# Mutating a nanobody against a Bacillaceae lipoprotein

The target is a membrane lipoprotein lipid attachment site-containing protein from Bacillaceae.

Target sequence: MKRFLVGAILLLILSGCQSYETMSLLDESVETVNVSESQGRGDMNQEILHSFNKEKELKFWERAITNARLQSGGEALDNPDYDVMVEYKAEDAARLPTHAIHLWLGKEGEKSYFMYIEGDGVYETSAKVTKEMREYLLSGE

Starting nanobody (the binder), numbered sequentially along its chain: QVQLVESGGGLVQAGGSLRLSCAASGFRLGLYNMYWYRQAPGKEREWVAAIRVFGDKTEYADSVKGRFTISRDNAKNTVYLQMNSLKPEDTAVYYCYVHRRREYWGQGTQVTVSA

Predicted complex (target, then binder):
């Protein structure tokens, strides 16, 4: 009986690893979203490919990122396709962080994935969001 | 283990120059905006300079504009403050700063400008 109780506790702990966590940004106005082609994990390519600063564009990127859901089973991902840098408006330039994010952009009909460059969680998007990101990044809008 | 270690402070006569360095460890400096602050005795810590993540955008407090230059070398994981035409009012402890999810401060380096 005591061995089964310990086993049940361990199983409950393991099954509790499911997450409804979404990716976070600061509760601050975003000034710019810059996208570069990625050159691998752990750093950001400094050569900007796209710079988004229009309200509609910023709202899209904010939603795409903050609606992404943490995956529960460590996905083995290859090299990212893009690096995404979120910069916030700051009346005091000294105060706010940036968010640097890797993006694995799926094909149309597929999901896409985000990861904080210095983080360990993989966050997934919907196929609808993939299509919209592809329009921003691949068609020249 | 994030660390910021400042160096290059010292005693200098008015009109002189100093170059401060801030060596970063435990994170990639090129992913973040980097800042210099200073604190004179009996005063609040004040912002001095910022360098944005892309390296070509710099900002300065009005009191140092035209005299100080912030720069960085991402390959060396280091940010710099070149201070020219120093004045006695520039006397302070100078701090390197980054905000990553929480704030991190260096230990500071003393700059003393004598008349």
């Amino acid at each position: 009986m005591k061995r089964f109780l310990v086993g049940a506790i361990l199983l409950l702990i393991l099954s509790g690893c499911q997450s409804y966590e979404t990716m976070s940004l600061l509760d601050e106005s975003v000034e710019t979203v810059n996208v570069s082609e990625s050159q691998g994990r752990g750093d950001m390519n400094q050569e900007i490919l796209h710079s988004f600063n229009k309200e509609k564009e910023l709202k899209f990127w904010e939603r795409a990122i903050t609606n992404a859901r943490l995956q529960s089973g460590g996905e083995a991902l290859d090299n990212p396709d893009y690096d995404v840098m979120v910069e916030y408006k700051a009346e005091d330039a000294a105060r706010l962080p940036t968010h640097a994010i890797h993006l694995w952009l799926g094909k149309e009909g597929e999901k896409s994935y985000f990861m904080y460059i210095e983080g360990d969680g993989v966050y997934e998007t919907s196929a609808k969001v993939t299509k919209e990101m592809r329009e921003y990044l691949l068609s020249g809008e | 283990q994030v660390q910021l270690v400042e160096s290059g402070g010292g005693l200098v006569q008015a009109g002189g120059s100093l170059r401060l360095s801030c060596a970063a460890s435990g994170f990639r400096l090129g992913l973040y905006n980097m800042y210099w602050y200073r604190q004179a005795p009996g005063k609040e810590r004040e912002w001095v300079a910022a360098i944005r993540v892309f390296g070509d955008k710099t900002e300065y407090a009005d009191s140092v504009k035209g005299r100080f230059t912030i720069s960085r070398d991402n390959a060396k994981n280091t940010v710099y403050l070149q201070m020219n035409s120093l004045k006695p009012e520039d006397t302070a402890v100078y701090y390197c700063y980054v905000h990553r999810r929480r704030e991190y401060w260096g230990q500071g380096t003393q700059v003393t400008v004598s008349a």

All structures and binding outcomes here come from computation rather than experiment.

## CDR2 and the target surface around M85

The first candidate carries F54->D in CDR2, where the phenyl ring rests against target N34, M44, Q46, I48 and M85. Predicted outcome: a large loss of affinity. The complex can no longer be modelled with confidence. A short, charged side chain is probably unable to cover the methionines and isoleucine, and would be costly to strip of water. The starting design is kept.

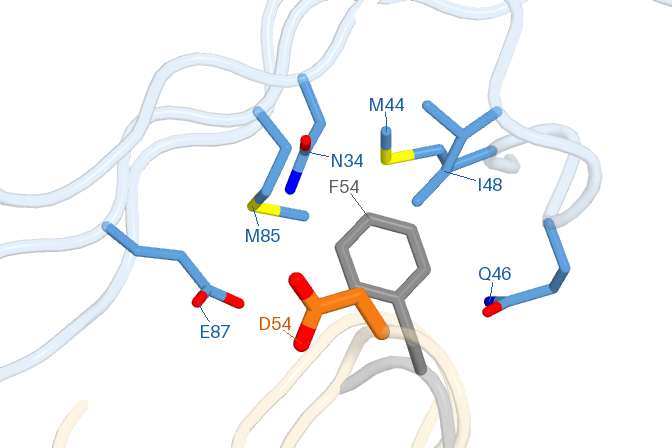
F54->D laid onto the earlier pose near target M44, I48 and M85, with the old side chain gray, the new one orange and target residues blue. Each close-up shows one of several predicted models, with close polar atoms joined by dashes; the discussion ignores those that don't recur across predictions.

Next door, V53->P replaces a valine that leans on target M85. If you make this mutation, predicted binding goes up sharply. Proline keeps M85 and adds target T98. Binder R52 gains a hydrogen bond to the target Y88 backbone, binder K57 a salt bridge with target E31, and binder N74 a hydrogen bond to target Q46, while binder R28 and G30 lose backbone hydrogen bonds. Proline restricts the backbone and may hold CDR2 in a shape that fits better. This becomes the best design so far.

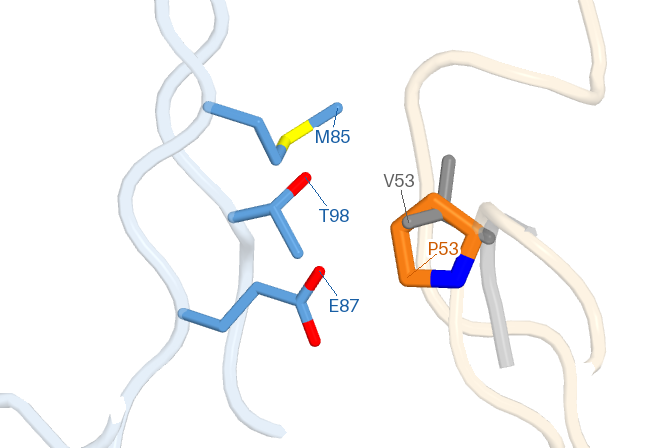
V53->P beside target M85, E87 and T98.

F54->Q puts an amide in place of the ring lying across target M44, I48 and M85. The change greatly decreases the binder's predicted affinity. Glutamine hydrogen-bonds to target N34, S36 and the N45 backbone and still touches Q46 and I48, but leaves both methionines. The new polar bonds apparently cannot repay the lost nonpolar contact, and F54 stays.

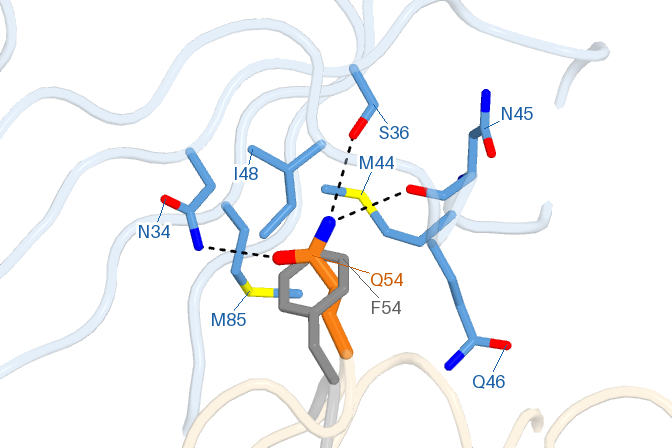
F54->Q among target N34, S36, M44, N45, I48 and M85.

## CDR1 and CDR3 near target D43, R95 and E118

Y32->H alters a CDR1 tyrosine that both lies against target E118 and hydrogen-bonds to it. Carrying this mutation, the binder forms a stronger predicted interaction than the best design so far. Histidine retains the hydrogen bond without the packing. The smaller ring may sit more comfortably beside the carboxylate, although the contacts alone do not explain the gain. H32 is carried forward.

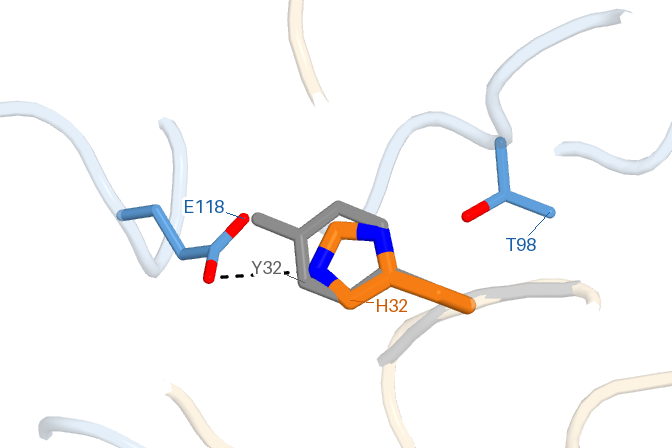
Y32->H with target T98 and E118.

In CDR3, Y97->R replaces a ring that rests on target R95. The predicted result is a large drop in affinity. The new arginine only grazes R95, and neighboring binder Y37 loses both its hydrogen bond and its packing with that residue. Binder D56 also ends up near the like-charged target E87. Exchanging an aromatic partner for a second positive charge probably unsettles R95, so the mutation is discarded.

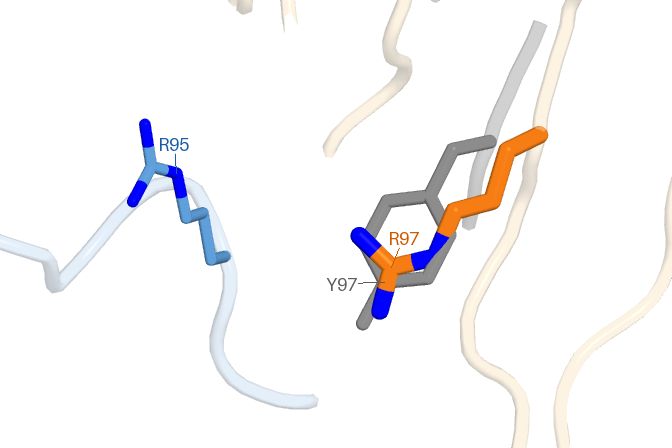
Y97->R next to target R95.

R28->K + G30->Q changes two CDR1 residues: R28 forms a salt bridge with target D43, and G30 only brushes target Q46 and M85. With this pair, predicted binding goes down steeply. Lysine preserves the salt bridge and glutamine adds a hydrogen bond to D43, but binder L31 loses touch with D43, and the hydrogen bonds from binder Y37 and N74 disappear. The loop may need glycine's flexibility or arginine's shape; this candidate cannot distinguish them. Neither mutation is kept.

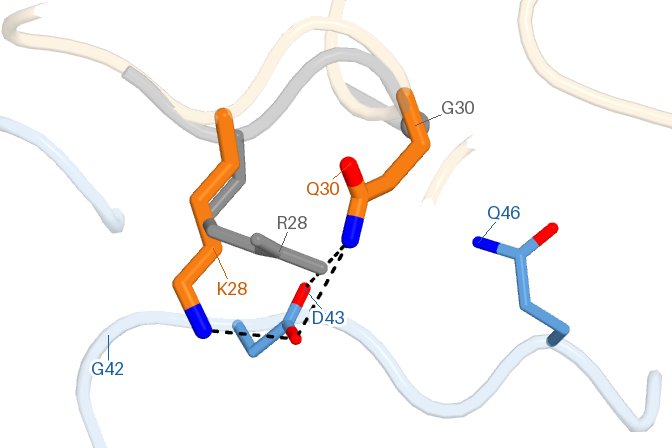
R28->K + G30->Q near target G42, D43 and Q46.

L31->Y + R100->T spans CDR1 and CDR3. Binder L31 nestles among target D43, M44, A100, I117 and E118, its backbone hydrogen-bonded to target T98, while binder R100 makes a salt bridge with E118. Together, the changes markedly decrease predicted affinity, and no reliable binding arrangement emerges. Tyrosine may be too bulky for the leucine's site, and threonine cannot supply the positive charge. Either could be responsible, and both are dropped.

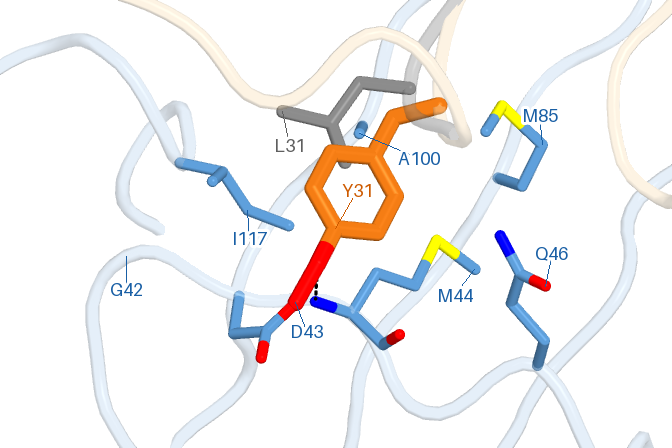
L31->Y beside target D43, M44, A100 and I117.

## CDR2 and CDR1 on either side of target M44

F54->V substitutes a small, branched side chain for the ring spanning target N34, M44, Q46, I48 and M85. This candidate's modelled interaction is weaker than that of the best design so far. Valine keeps those partners except Q46, which also trades its hydrogen bond with binder N74 for one with the binder G30 backbone. Staying nonpolar probably limits the damage compared with glutamine, but valine offers less surface than phenylalanine, which is retained.

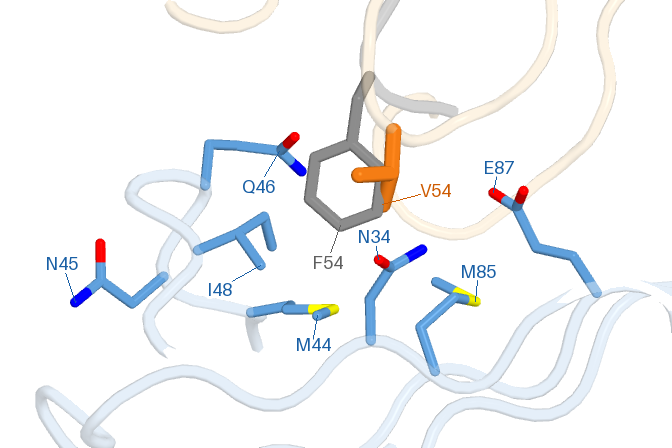
F54->V against target N34, M44, Q46, I48 and M85.

R28->T removes the arginine that lies along target D43 and pairs with its charge. Predicted outcome: a loss of affinity. Threonine makes only glancing contact with target G42, D43 and E118, and binder L31 also parts from D43. A short, neutral side chain cannot form the salt bridge, which is the likely cause. R28 remains.

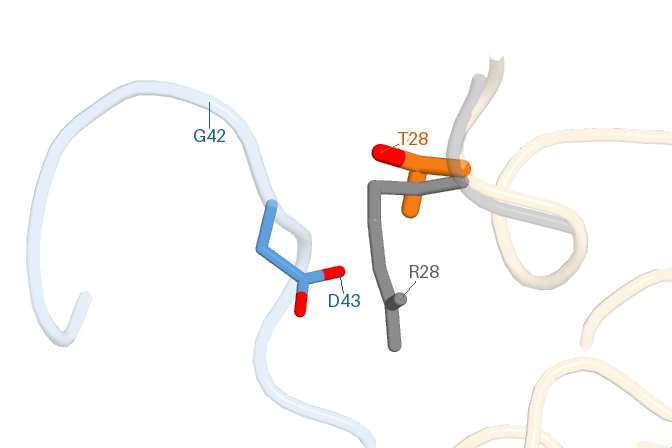
R28->T near target G42 and D43.

L31->F + F54->L swaps residue types between the leucine beside target A100 and I117 and the phenylalanine over target M44, I48 and M85. If you make this swap, expected binding falls a long way. Binder F31 keeps the leucine's neighbors but loses the backbone hydrogen bond to target T98, and binder L54 touches only I48 and M85. Both positions are still hydrophobic, which suggests that shape matters too, although the effects cannot be separated here. The pair is set aside.

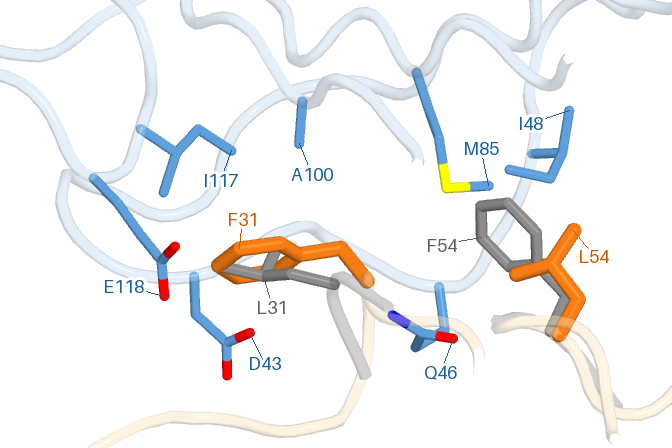
L31->F + F54->L with target D43, I48, M85, A100 and I117.

## Positions across the CDR loops

L29->I + R102->E changes a CDR1 residue and a CDR3 residue, neither in steady contact with the target. The double change increases the binder's predicted affinity. The new residues make no steady contact either, so the interface offers no direct explanation. Loop shape or overall charge may be involved, and neither mutation can be credited alone. Both join the best design so far.

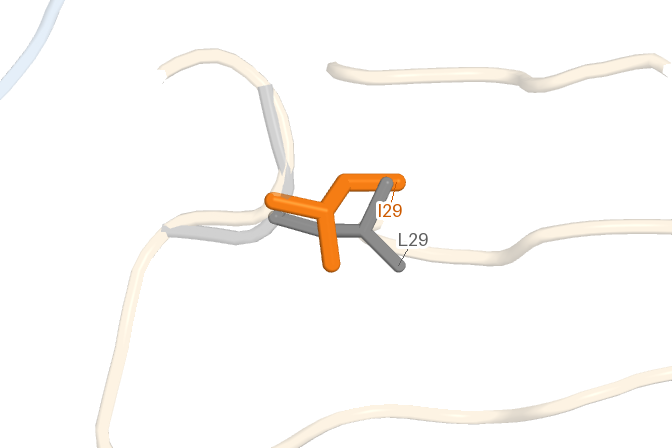
L29->I, with no target residue close enough to be drawn.

L31->V + F54->H alters the leucine that reaches target D43, M44, A100, I117 and E118, and the ring that covers target N34, M44, Q46, I48 and M85. Carrying both, the binder is predicted to interact far more weakly. Valine keeps the backbone hydrogen bond to target T98 but falls short of D43 and M44. Histidine hydrogen-bonds to the Q46 backbone but gives up N34 and M85. Thinner nonpolar coverage at both sites is a plausible cause, and neither mutation is adopted.

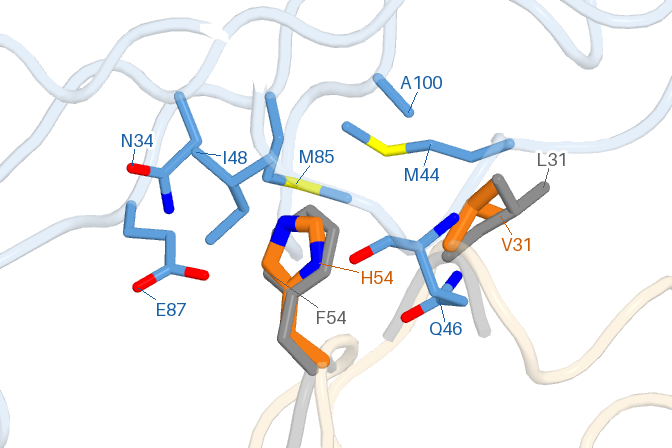
L31->V + F54->H among target N34, M44, Q46, M85 and A100.

L31->Y + R100->K replaces the leucine tucked against target M44, A100 and I117 and the arginine paired with target E118. The prediction is a large loss of affinity, with no dependable placement of the binder. Lysine preserves the positive charge that threonine lacked, yet the result is similar. Suspicion therefore falls on the tyrosine common to both candidates, although a specific need for arginine is not excluded. L31 and R100 stay.

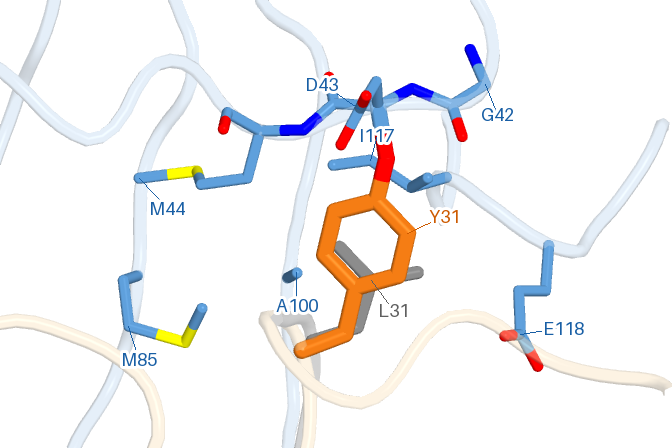
L31->Y near target M44, A100, I117 and E118.

N33->V + Y97->R affects binder N33, which hydrogen-bonds to the target L96 backbone, and binder Y97, which sits against target R95. With these mutations, modelled binding goes down substantially. Valine touches L96 without the hydrogen bond, and arginine leaves R95 to bond with the target A94 backbone, which binder Y35 releases. Y97->R alone already caused a large predicted loss, so it may account for this one, leaving the effect of N33->V unknown. The candidate is not pursued.

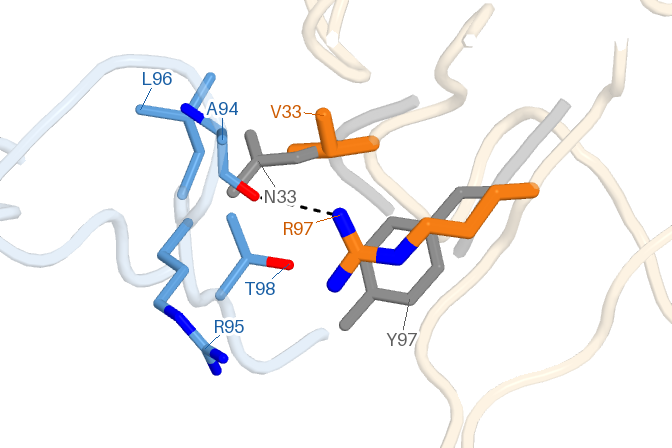
N33->V + Y97->R along target A94, R95, L96 and T98.

F54->L, now on its own, replaces the ring in contact with target N34, M44, Q46, I48 and M85. The change decreases the binder's predicted affinity. Leucine touches only Q46 and I48 and, like valine, seems an incomplete substitute for a broad, flat ring. The loss is milder than with L31->F + F54->L, suggesting that F31 added a penalty there, although the parent designs differ at positions 29 and 102. F54 is kept.

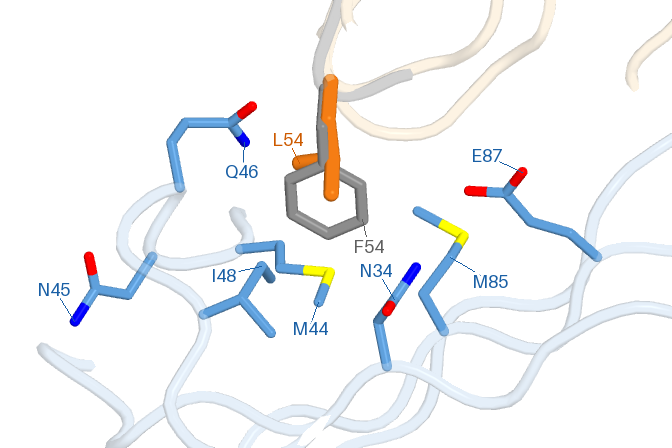
F54->L with target N34, M44, Q46, I48 and M85.

L31->D puts a carboxylate where the leucine meets target D43, M44, A100, I117 and E118. This candidate's predicted interaction is much weaker than that of the best design so far, and its position on the target is uncertain. Aspartate would bring a negative charge into a partly nonpolar site flanked by acidic residues, probably combining repulsion with lost packing. The mutation is rejected.

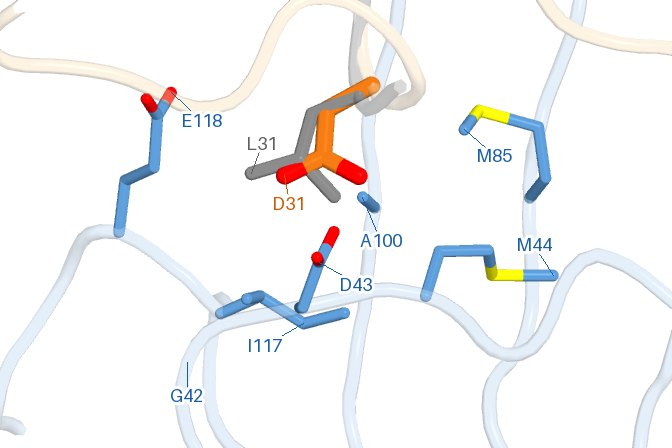
L31->D laid onto the earlier pose among target D43, M44, A100, I117 and E118.

## The resulting interface

The best design overall carries L29->I + Y32->H + V53->P + R102->E. It is predicted to bind far more strongly than the starting nanobody, with a confidently modelled interface.

Final sequence: QVQLVESGGGLVQAGGSLRLSCAASGFRIGLHNMYWYRQAPGKEREWVAAIRPFGDKTEYADSVKGRFTISRDNAKNTVYLQMNSLKPEDTAVYYCYVHRREEYWGQGTQVTVSA

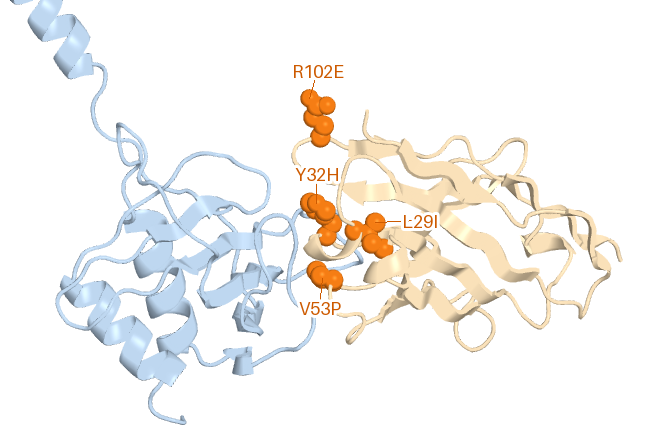
The whole final complex, with the target pale blue, the binder pale orange and side chains that differ from the start as orange spheres.

The predictions favor two well-fitted hydrophobic anchors on the binder: phenylalanine at 54 over target M44, I48 and M85, and leucine at 31 against target M44, A100 and I117. Proline at binder position 53 gives the largest predicted gain, probably by shaping CDR2.

Around these anchors, the predictions favor partners for the target's acidic residues: binder R28 for D43 and binder H32 for E118. The modelled interface also pairs binder R100 with target E118, binder R52 with target E31 and E87, and binder K57 with target E31, though none of these is tested alone. Target R95 is best served by aromatic neighbors, with binder Y97 joined by Y35, Y37 and H99. Binder I29 and E102 are favored as a pair, without steady target contact.

On the binder, the predictions argue against polar or smaller residues at 54, an acid at 31 and probably a bulky ring there, a short neutral residue at 28, and arginine at 97. In these models, extra hydrogen bonds do not make up for uncovering the target's nonpolar surface.